# Reshaping an antibody against a Planctomycetaceae UPF0102 protein

The target is UPF0102 protein DCE43_16810 from a Planctomycetaceae bacterium, or possibly one domain of it: MTNRRHTRLGERGEQLAERHLVKLGMTVVERRHRTRRGEIDLVCRDGATLVFVEVKTRQSNRAGAPVASITPSKQRRLSRLALAYLKHHELLDCPARFDVVSVAFTENMPEPRIDHFRDAFPATGTDCFF

The starting binder is an antibody Fv: VH: EVQLVESGGGLIQPGGSLRLSCAASGFTFSDYSMSWVRQAPGKGLEWVSVITKRGITYYADSVKGRFTISRDNSKNTLYLQMSSLRAEDTAVYYCARVTRSKFDYWGQGTMVTVSS VL: DIQMTQSPFTLSASVGDRVTITCRASQSVLDFLNWYQQKPGKAPKLLIYAISNLQSGVPSRFSGSESGTDFTLTISSLQPEDFATYYCQQTLFTPETFGQGTKVEIK

Structure prediction before any mutation:
């Protein structure tokens, strides 16, 4: 009997988010960009634009509206991580944005709901992108 | 050996203009970002400007609109064009090499005095 | 702009003392924090980059650490050549601001 773990749900959510973004014509640059300061779930290109993607995976026993919002604290953290990414890769002149992809698994639904929030929040505390 | 040599400092009246140069040697100049940092007599270090290896520029608010950083990779030289100079611009001006956000080599500095 | 607040402004110490200098960033700067040493009439010298990495040629008595937005430079046993002014710098955001400096003087 295989016990399903919480980590497996998040990995499936990220895989589905990636497939969704690729279907829209985006290219995945990096999966789970990890630093000692935090993680960016996906880094993608949409044409000339770098897209930093936050994947929100949920499981619920009720169908409901997706939750697109990211707390101000998380927005500040992601903004710092994205700026660090741009500095490390010498991409400060590259247009960039943040997207959120919500993946909701509901037991009474045969397929997960995927909602994509393009340009979901502005960068905080930087003058060099967005 | 890495060397950075600033020149072009001197005495100038308020409202005047001056161009600083920084001659670089001992490394591939075009691979590095370059920065100007100044220090008023008896005071601390103040970041002035940076130019990335791809030519993107950033300035401190106190100099924005009056100073222009530039580089000539064919001459291994960094420049700071200063205009509308004020007494508070009086300082030693250092050039510094920047790699992965560390300022690892500095020149000896050149003194700019803005006085009536 | 990110403010970098150093303390103390001046520190009197004797050879052999353990010296601690603190730098506080007004916001998180991740690992983008450097320390410099400057002697009178000389250019600054990079000591530590990315919080805790010693630059080549820097003695092991120098170390850097962090706790939240507070950063610490430590000299484990002060030597005569260590009497100087020390600056922290954040390099994540432009302007890439310095602290106001800490002068370490002979007691």
């Amino acid at each position: 009997m295989t016990n399903r773990r919480h980590t497996r749900l998040g990995e499936r959510g990220e895989q589905l988010a990636e497939r969704h973004l690729v279907k829209l014509g985006m290219t995945v640059v990096e999966r789970r960009h990890r630093t000692r300061r935090g993680e960016i779930d996906l880094v993608c290109r949409d044409g000339a634009t770098l897209v930093f993607v936050e994947v929100k995976t949920r499981q619920s026993n009720r169908a409901g509206a997706p939750v697109a919002s990211i707390t101000p604290s998380k927005q500040r953290r992601l903004s710092r991580l994205a700026l660090a990414y741009l500095k490390h890769h010498e991409l400060l002149d590259c247009p960039a944005r943040f997207d959120v992809v919500s993946v909701a698994f509901t037991e009474n639904m045969p397929e997960p709901r995927i909602d994509h929030f393009r340009d979901a929040f502005p960068a905080t505390g930087t003058d060099c992108f967005f | 050996e890495v060397q950075l040599v600033e020149s072009g400092g001197g005495l100038i009246q308020p409202g005047g203009s001056l161009r600083l140069s920084c001659a670089a040697s001992g490394f591939t100049f075009s691979d590095y970002s370059m920065s100007w940092v100044r220090q008023a007599p008896g005071k601390g270090l103040e970041w002035v400007s940076v130019i990335t290896k791809r030519g993107i520029t950033y300035y401190a608010d106190s100099v924005k609109g009056r100073f222009t950083i530039s580089r000539d990779n064919s001459k291994n030289t960094l420049y700071l064009q200063m205009s509308s100079l004020r007494a508070e611009d009086t300082a030693v001006y250092y050039c510094a090499r920047v790699t992965r956000s560390k300022f690892d080599y500095w020149g000896q500095g050149t003194m700019v005095t803005v006085s009536s | 702009d990110i403010q970098m607040t150093q303390s103390p402004f001046t520190l009197s110490a004797s050879v052999g003392d353990r010296v601690t200098i603190t730098c506080r960033a007004s916001q998180s700067v991740l690992d983008f924090l450097n320390w410099y040493q400057q002697k009178p009439g000389k250019a600054p010298k990079l000591l530590i980059y990315a919080i805790s990495n010693l630059q080549s040629g820097v003695p092991s008595r120098f170390s850097g650490s962090e706790s939240g937005t507070d950063f610490t430079l430590t000299i484990s046993s002060l030597q005569p050549e260590d009497f100087a002014t020390y600056y922290c710098q954040q390099t994540l955001f432009t302007p890439e601001t310095f602290g106001q400096g800490t002068k370490v003087e002979i007691k």

The site combines a helical stretch of the target, including Arg80, Leu83, Ala84, Lys87 and His88, with loops bearing Arg36, Arg37, Glu90 and Asp93. The light chain initially faces the helix and the two loop arginines, while the heavy chain meets Glu90 and Asp93.

Binder residues carry H: (heavy) or L: (light), and target residues have no prefix. Numbering is sequential along each chain. Each mutant is made from and compared with the parent, the best design so far. All structures and binding effects here are computed, not measured.

## H:tyrosine 58 to phenylalanine, L:aspartate 31 to leucine, L:threonine 91 to asparagine, L:phenylalanine 93 to isoleucine

How does this mutant stack up against the parent on predicted binding?

Result: Far behind, with no reliable docking. In the parent, L:Asp31 forms salt bridges with Arg36 and Arg37, the L:Thr91 backbone bonds to Lys87, L:Phe93 lies against Arg80, Leu83, Gly125 and Thr126, and H:Tyr58 grazes Leu92. Losing a charge or a ring could matter, but no swap can be singled out.

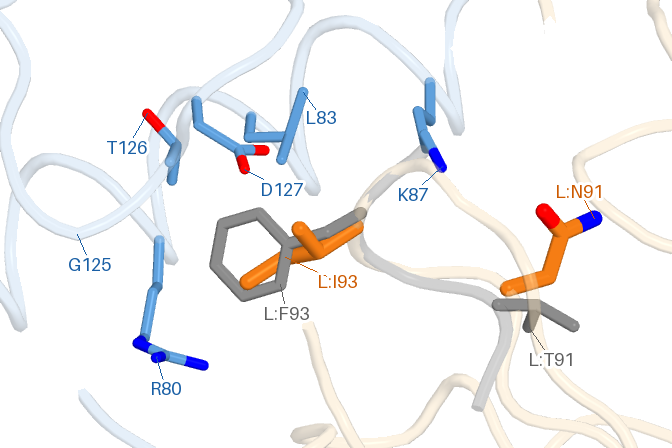
L:Phe93 to isoleucine and L:Thr91 to asparagine near Arg80, Leu83 and Lys87, with old side chains gray, new ones orange and target residues blue. Here and below, any dashes link polar atoms that lie close in one sampled model; the discussion ignores those that don't recur across predictions.

## H:isoleucine 56 to tyrosine

Up, down or flat: predicted binding with H:Tyr56?

Result: Flat. This CDR-H2 residue rests against Asp93 either way, so the larger ring seems to add little.

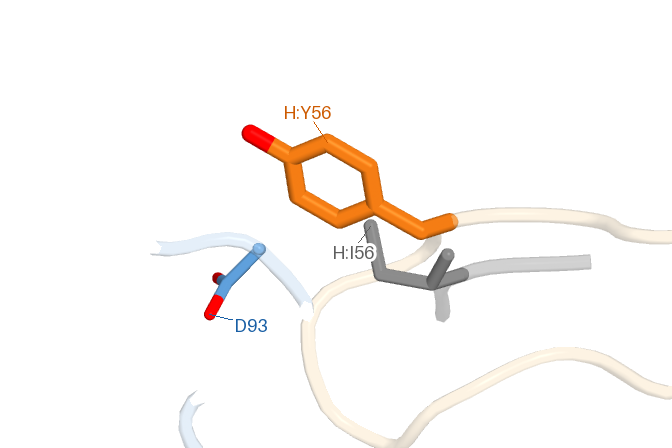
H:Ile56 to tyrosine beside Asp93.

## L:aspartate 31 to phenylalanine

Would L:Phe31 help or hurt the modelled interaction?

Result: Hurt, badly, leaving no convincing binding arrangement. The swap removes the CDR-L1 carboxylate that pairs with Arg36 and Arg37, and phenylalanine apparently offers no adequate replacement.

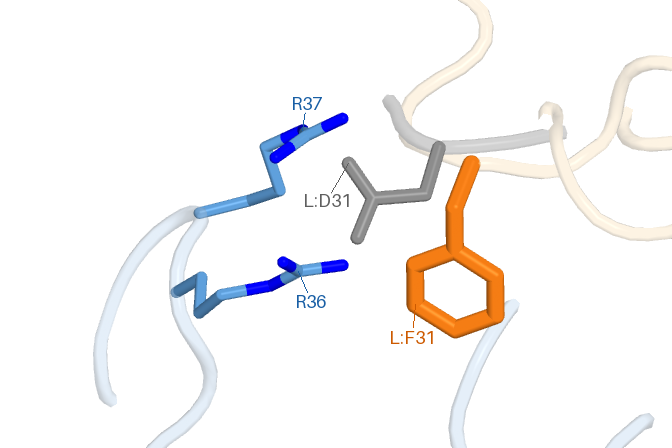
L:Asp31 to phenylalanine beside Arg36 and Arg37.

## L:glutamate 96 to glutamine

True or false: L:Gln96 would boost predicted affinity.

Result: False; it goes down. The CDR-L3 glutamate forms a salt bridge with Lys87, which the similarly sized but neutral glutamine only brushes. L:Leu92 also loses its packing against Ala84. The negative charge probably helps anchor this loop to the helix.

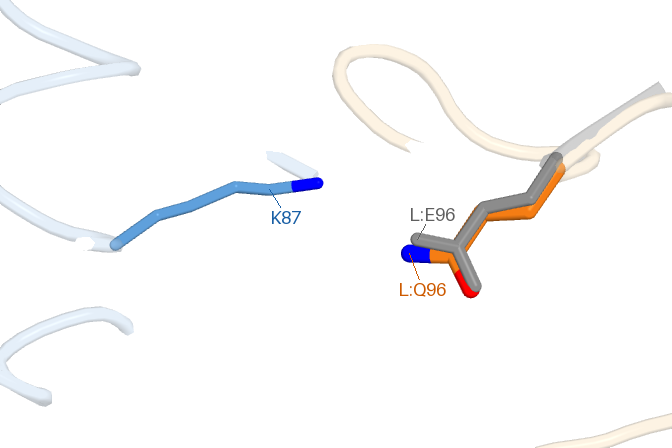
L:Glu96 to glutamine beside Lys87.

## L:aspartate 31 to tryptophan

Where does the L:Trp31 mutant stand against the parent on computed binding?

Result: Roughly level. Tryptophan trades both salt bridges for packing against Thr35, Arg36, Arg37 and Ala84. Elsewhere, the H:Arg54–Asp93 and L:Glu66–Arg36 salt bridges disappear, as does the L:Phe32 contact with His88.

Charge at position 31 thus appears dispensable. The broad indole may compensate by lying against the arginines, though the contacts leave unclear why phenylalanine fares so differently.

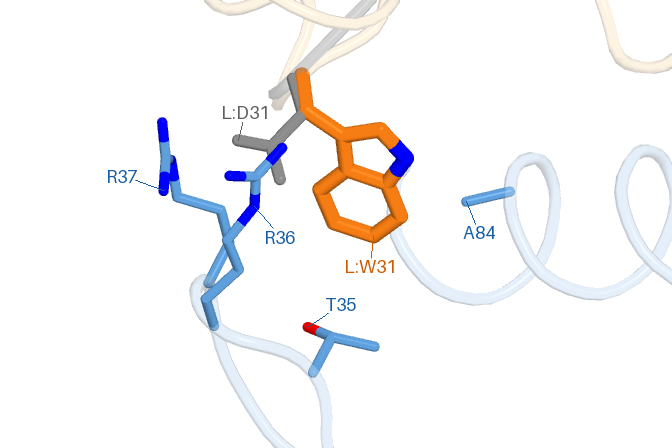
L:Asp31 to tryptophan among Thr35, Arg36, Arg37 and Ala84.

## L:serine 28 to threonine, L:aspartate 31 to alanine, L:phenylalanine 32 to isoleucine, L:leucine 92 to methionine

Does predicted binding go up, go down or stay flat with these swaps?

Result: Far down, and the complex cannot be modelled with confidence. Besides the L:Asp31 salt bridges, the parent has a backbone bond from L:Ser28 to Arg80, L:Phe32 against Ala84, Lys87 and His88, and L:Leu92 against Arg80, Leu83 and Ala84. Much of the helix-facing surface changes at once, so the cause is unresolved.

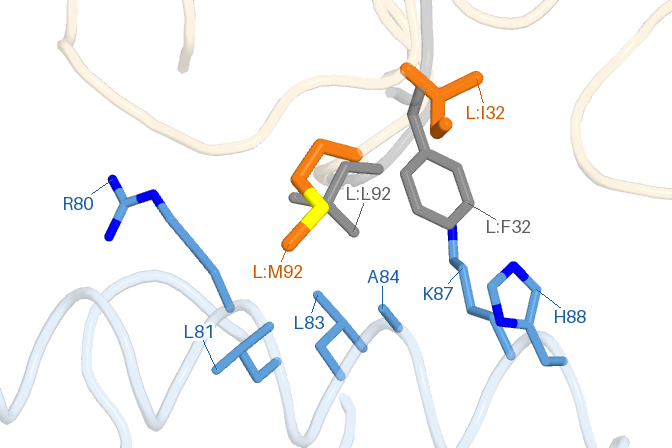
L:Leu92 to methionine and L:Phe32 to isoleucine near Leu83, Ala84, Lys87 and His88, with the mutant overlaid on the parent's pose.

## H:threonine 99 to glycine

Is H:Gly99 expected to help or hurt binding?

Result: Neither, really. This CDR-H3 position makes no lasting target contact before or after, which may be why it tolerates losing its side chain.

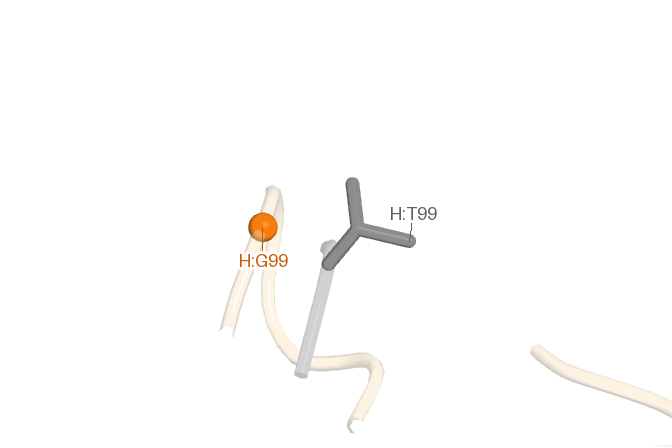
H:Thr99 to glycine, with no target residue near enough to draw.

## H:arginine 100 to histidine

True or false: H:His100 would raise computed affinity.

Result: False; it stays about level. The CDR-H3 arginine has no persistent partner, whereas histidine rests on Glu90 and bonds to it through its own backbone. Meanwhile L:Asp1 comes close to the like-charged Asp127, possibly offsetting the gain.

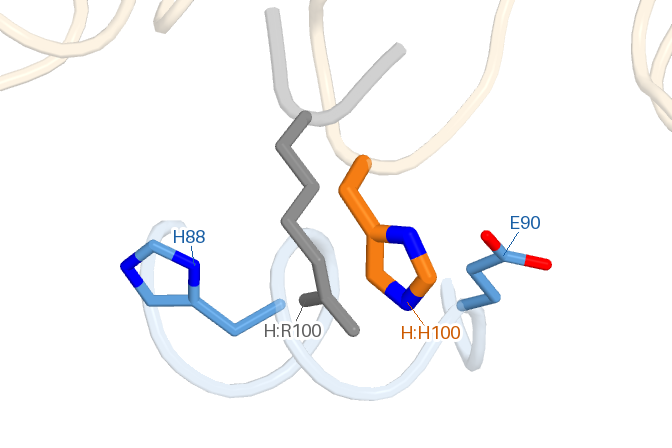
H:Arg100 to histidine near His88 and Glu90.

## H:arginine 100 to lysine, H:serine 101 to glycine, L:leucine 30 to proline, L:phenylalanine 93 to leucine

How does this mutant compare with the parent on predicted binding?

Result: Far behind, without a dependable placement on the target. The two heavy-chain residues contribute little contact in the parent. L:Leu30, however, nestles against Arg37, Arg80 and Leu81, with a backbone bond to Arg37. Proline could distort that loop, and leucine at L:93 lacks the ring that covers Arg80 and Leu83. Neither suspicion is tested alone.

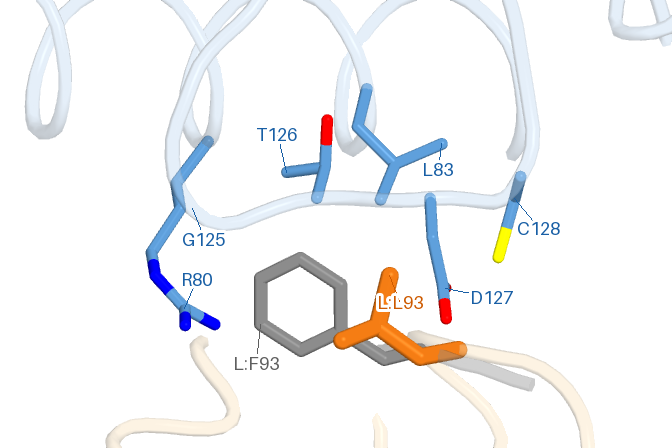
L:Phe93 to leucine near Arg80, Leu83, Gly125 and Thr126.

## H:arginine 54 to glutamine

Up, down or flat: modelled binding with H:Gln54?

Result: Flat. The CDR-H2 arginine forms a salt bridge with Asp93 and bonds to the Glu90 backbone; glutamine merely leans on Asp93. L:Leu92 also loses its packing against Arg80. Unlike the pairing with Lys87, this salt bridge seems expendable.

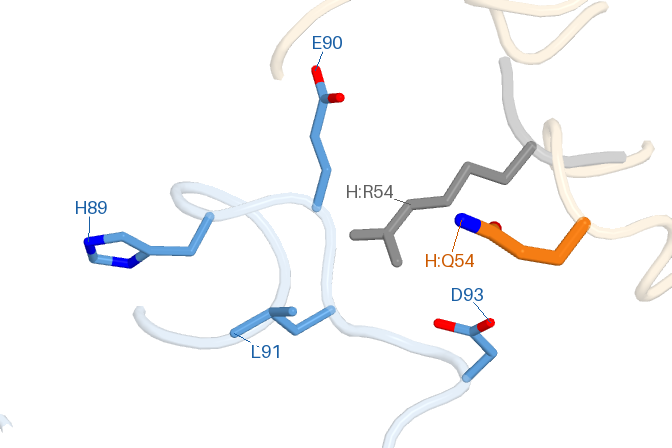
H:Arg54 to glutamine near Glu90 and Asp93.

## L:leucine 92 to methionine

Would L:Met92 alone help or hurt predicted binding?

Result: Hurt, severely; no credible complex emerges. Leucine fits against Arg80, Leu83 and Ala84 while its backbone bonds to Lys87. Methionine is also hydrophobic, but longer and more flexible, so shape probably matters here. This swap could by itself account for the earlier mutant that included it.

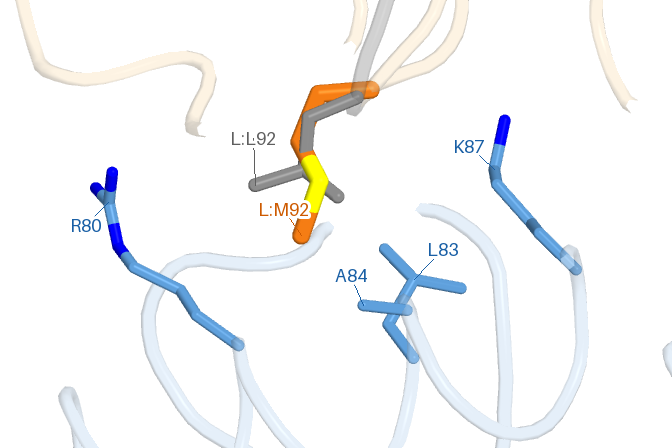
L:Leu92 to methionine beside Arg80, Leu83, Ala84 and Lys87.

## L:glutamine 27 to asparagine

True or false: L:Asn27 would strengthen predicted binding.

Result: False; it is about unchanged. The CDR-L1 glutamine hydrogen-bonds to Arg80, which the shorter asparagine scarcely reaches. That bond appears to count for little.

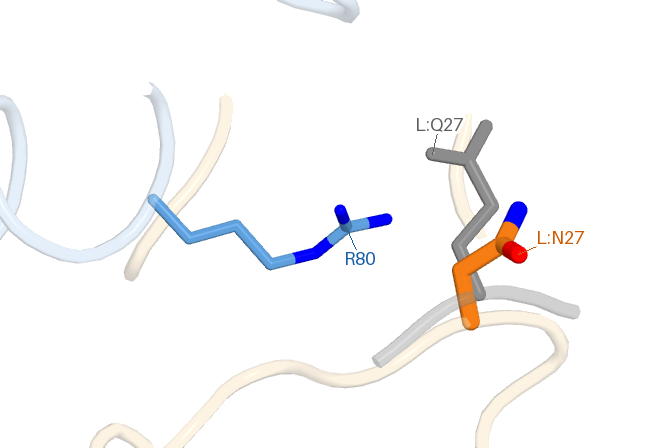
L:Gln27 to asparagine beside Arg80.

## L:threonine 94 to phenylalanine

How does the L:Phe94 mutant stack up on computed binding?

Result: Ahead, and it becomes the parent. The CDR-L3 threonine has no stable contact, but phenylalanine reaches Lys87, Leu92 and Phe129. The ring likely buries a nonpolar patch formed by the lysine's carbon chain and the two hydrophobic residues.

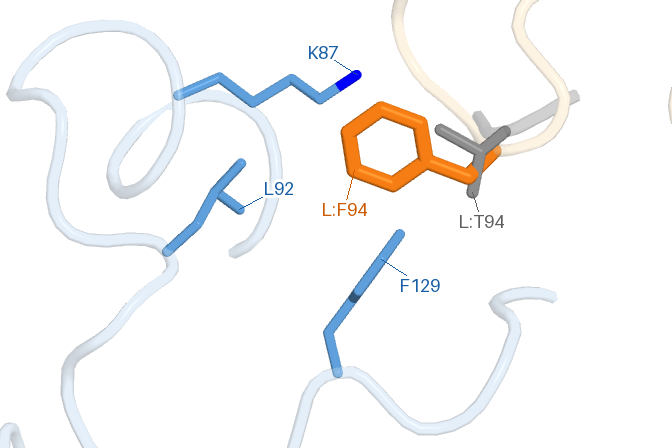
L:Thr94 to phenylalanine among Lys87, Leu92 and Phe129.

## H:serine 33 to tyrosine

Up, down or flat: predicted binding with H:Tyr33?

Result: Up, and the swap is carried forward. The small CDR-H1 serine has no regular contact. Tyrosine packs against Glu90 and Leu92 and hydrogen-bonds to both backbones, so its long reach and hydroxyl tip seem well matched to this loop.

H:Thr52 now touches Asp93, and the backbones of H:Arg54 and H:Arg100 bond to Asp93 and Glu90 respectively. L:Leu30 gives up its backbone bond to Arg37.

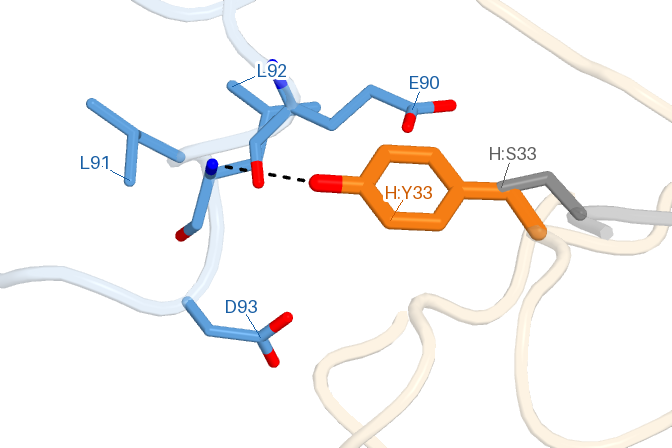
H:Ser33 to tyrosine beside Glu90, Leu91, Leu92 and Asp93.

## H:lysine 53 to arginine, L:serine 28 to methionine, L:threonine 91 to serine, L:phenylalanine 93 to tyrosine

Would these swaps help or hurt the modelled interaction?

Result: Help, and all four enter the parent. H:Arg53 keeps lysine's salt bridge with Glu90, adds a bond to that residue's backbone, and uses its own backbone to bond to Asp93. L:Met28 loses serine's backbone bond to Arg80 but packs against Arg37 as well as Arg80. L:Ser91 preserves the backbone bond to Lys87, and L:Tyr93 still covers Arg80 and Leu83.

H:Tyr33 gains a bond to the Leu91 backbone, while the H:Arg100–His88 and L:Gln27–Arg80 bonds vanish. The extra bonding and packing plausibly explain the gain, but credit belongs to the set.

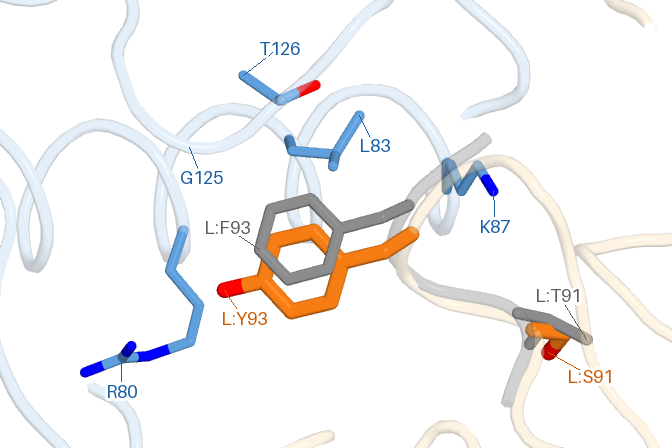
L:Phe93 to tyrosine and L:Thr91 to serine near Arg80, Leu83 and Lys87.

## H:tyrosine 58 to glutamate, H:threonine 99 to valine, L:leucine 92 to phenylalanine, L:glutamate 96 to isoleucine

True or false: this combination would boost predicted affinity.

Result: False; it falls sharply. L:Ile96 abandons the Lys87 salt bridge, and H:Glu58 loses tyrosine's light contacts with Leu92, Asp127, Cys128 and Phe129. L:Phe92 retains leucine's contacts, and H:Val99, like threonine, just skims Glu90.

H:Arg100 gains packing on His88, but the H:Arg53–Asp93, L:Leu30–Arg80 and L:Tyr93–Leu83 contacts go. The glutamine mutant at L:96 makes the lost charge a likely contributor, though perhaps not the only one.

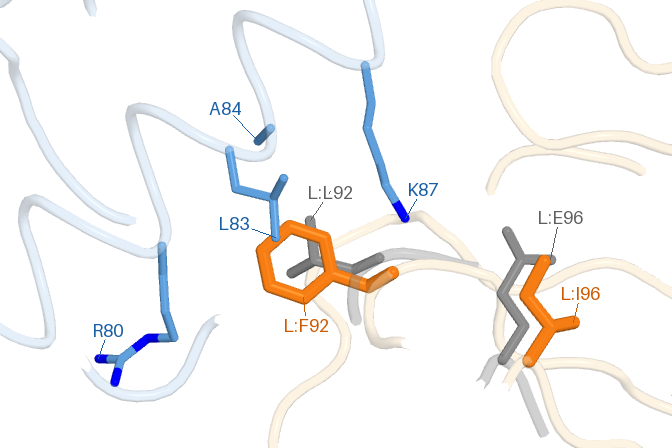
L:Leu92 to phenylalanine and L:Glu96 to isoleucine near Arg80, Leu83, Ala84 and Lys87.

## H:isoleucine 56 to methionine

Where does the H:Met56 mutant stand against the parent on predicted binding?

Result: Roughly level, so isoleucine stays. Methionine rests against Asp93 as isoleucine and tyrosine do, suggesting a tolerant position.

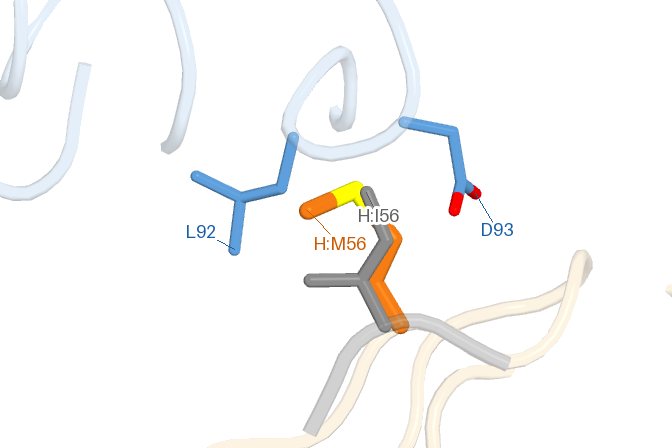
H:Ile56 to methionine near Leu92 and Asp93.

## The final design

The best design carries H:Tyr33, H:Arg53, L:Met28, L:Ser91, L:Tyr93 and L:Phe94. It is predicted to bind far better than the starting antibody, with a confidently modelled interface.

Its sequence is: VH: EVQLVESGGGLIQPGGSLRLSCAASGFTFSDYYMSWVRQAPGKGLEWVSVITRRGITYYADSVKGRFTISRDNSKNTLYLQMSSLRAEDTAVYYCARVTRSKFDYWGQGTMVTVSS VL: DIQMTQSPFTLSASVGDRVTITCRASQMVLDFLNWYQQKPGKAPKLLIYAISNLQSGVPSRFSGSESGTDFTLTISSLQPEDFATYYCQQSLYFPETFGQGTKVEIK

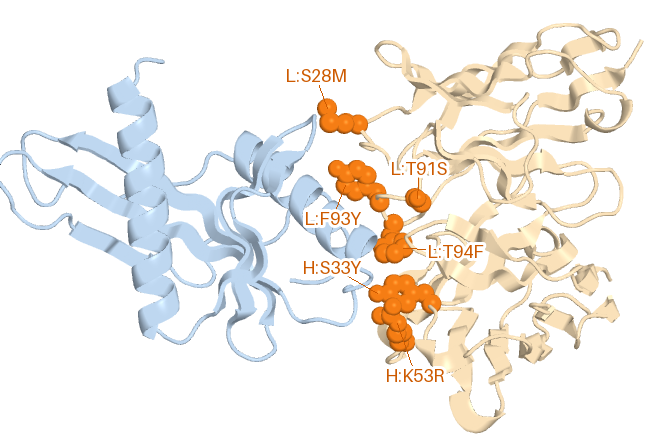
The whole final complex, with the target pale blue, the binder pale orange and side chains that differ from the start as orange spheres.

## What this target wants

Along the helix, the predictions favor hydrophobic cover combined with a well-placed negative charge. That means leucine at L:92 against Leu83 and Ala84, phenylalanine at L:94 against Lys87 and Leu92, and glutamate at L:96 paired with Lys87. Aromatic rings at L:32 and L:93 complete the cover, though neither is tested alone.

At the Glu90–Asp93 loop, they favor tyrosine at H:33, which both packs and bonds to the target's backbone. H:53 keeps a positive charge facing Glu90, with arginine arriving as part of a group.

Near Arg36 and Arg37, the final model uses nonpolar side chains at L:28 and L:30 against Arg37, and the framework's L:Glu66 for salt bridges to both. L:Asp31 ends up bonding to His88 instead.

The predictions argue against methionine at L:92, phenylalanine at L:31 and neutralizing L:96. The single swaps tried at H:54, H:56, H:99, H:100 and L:27 change little. The clearest computed gains come from giving small, idle residues an aromatic ring that reaches the target.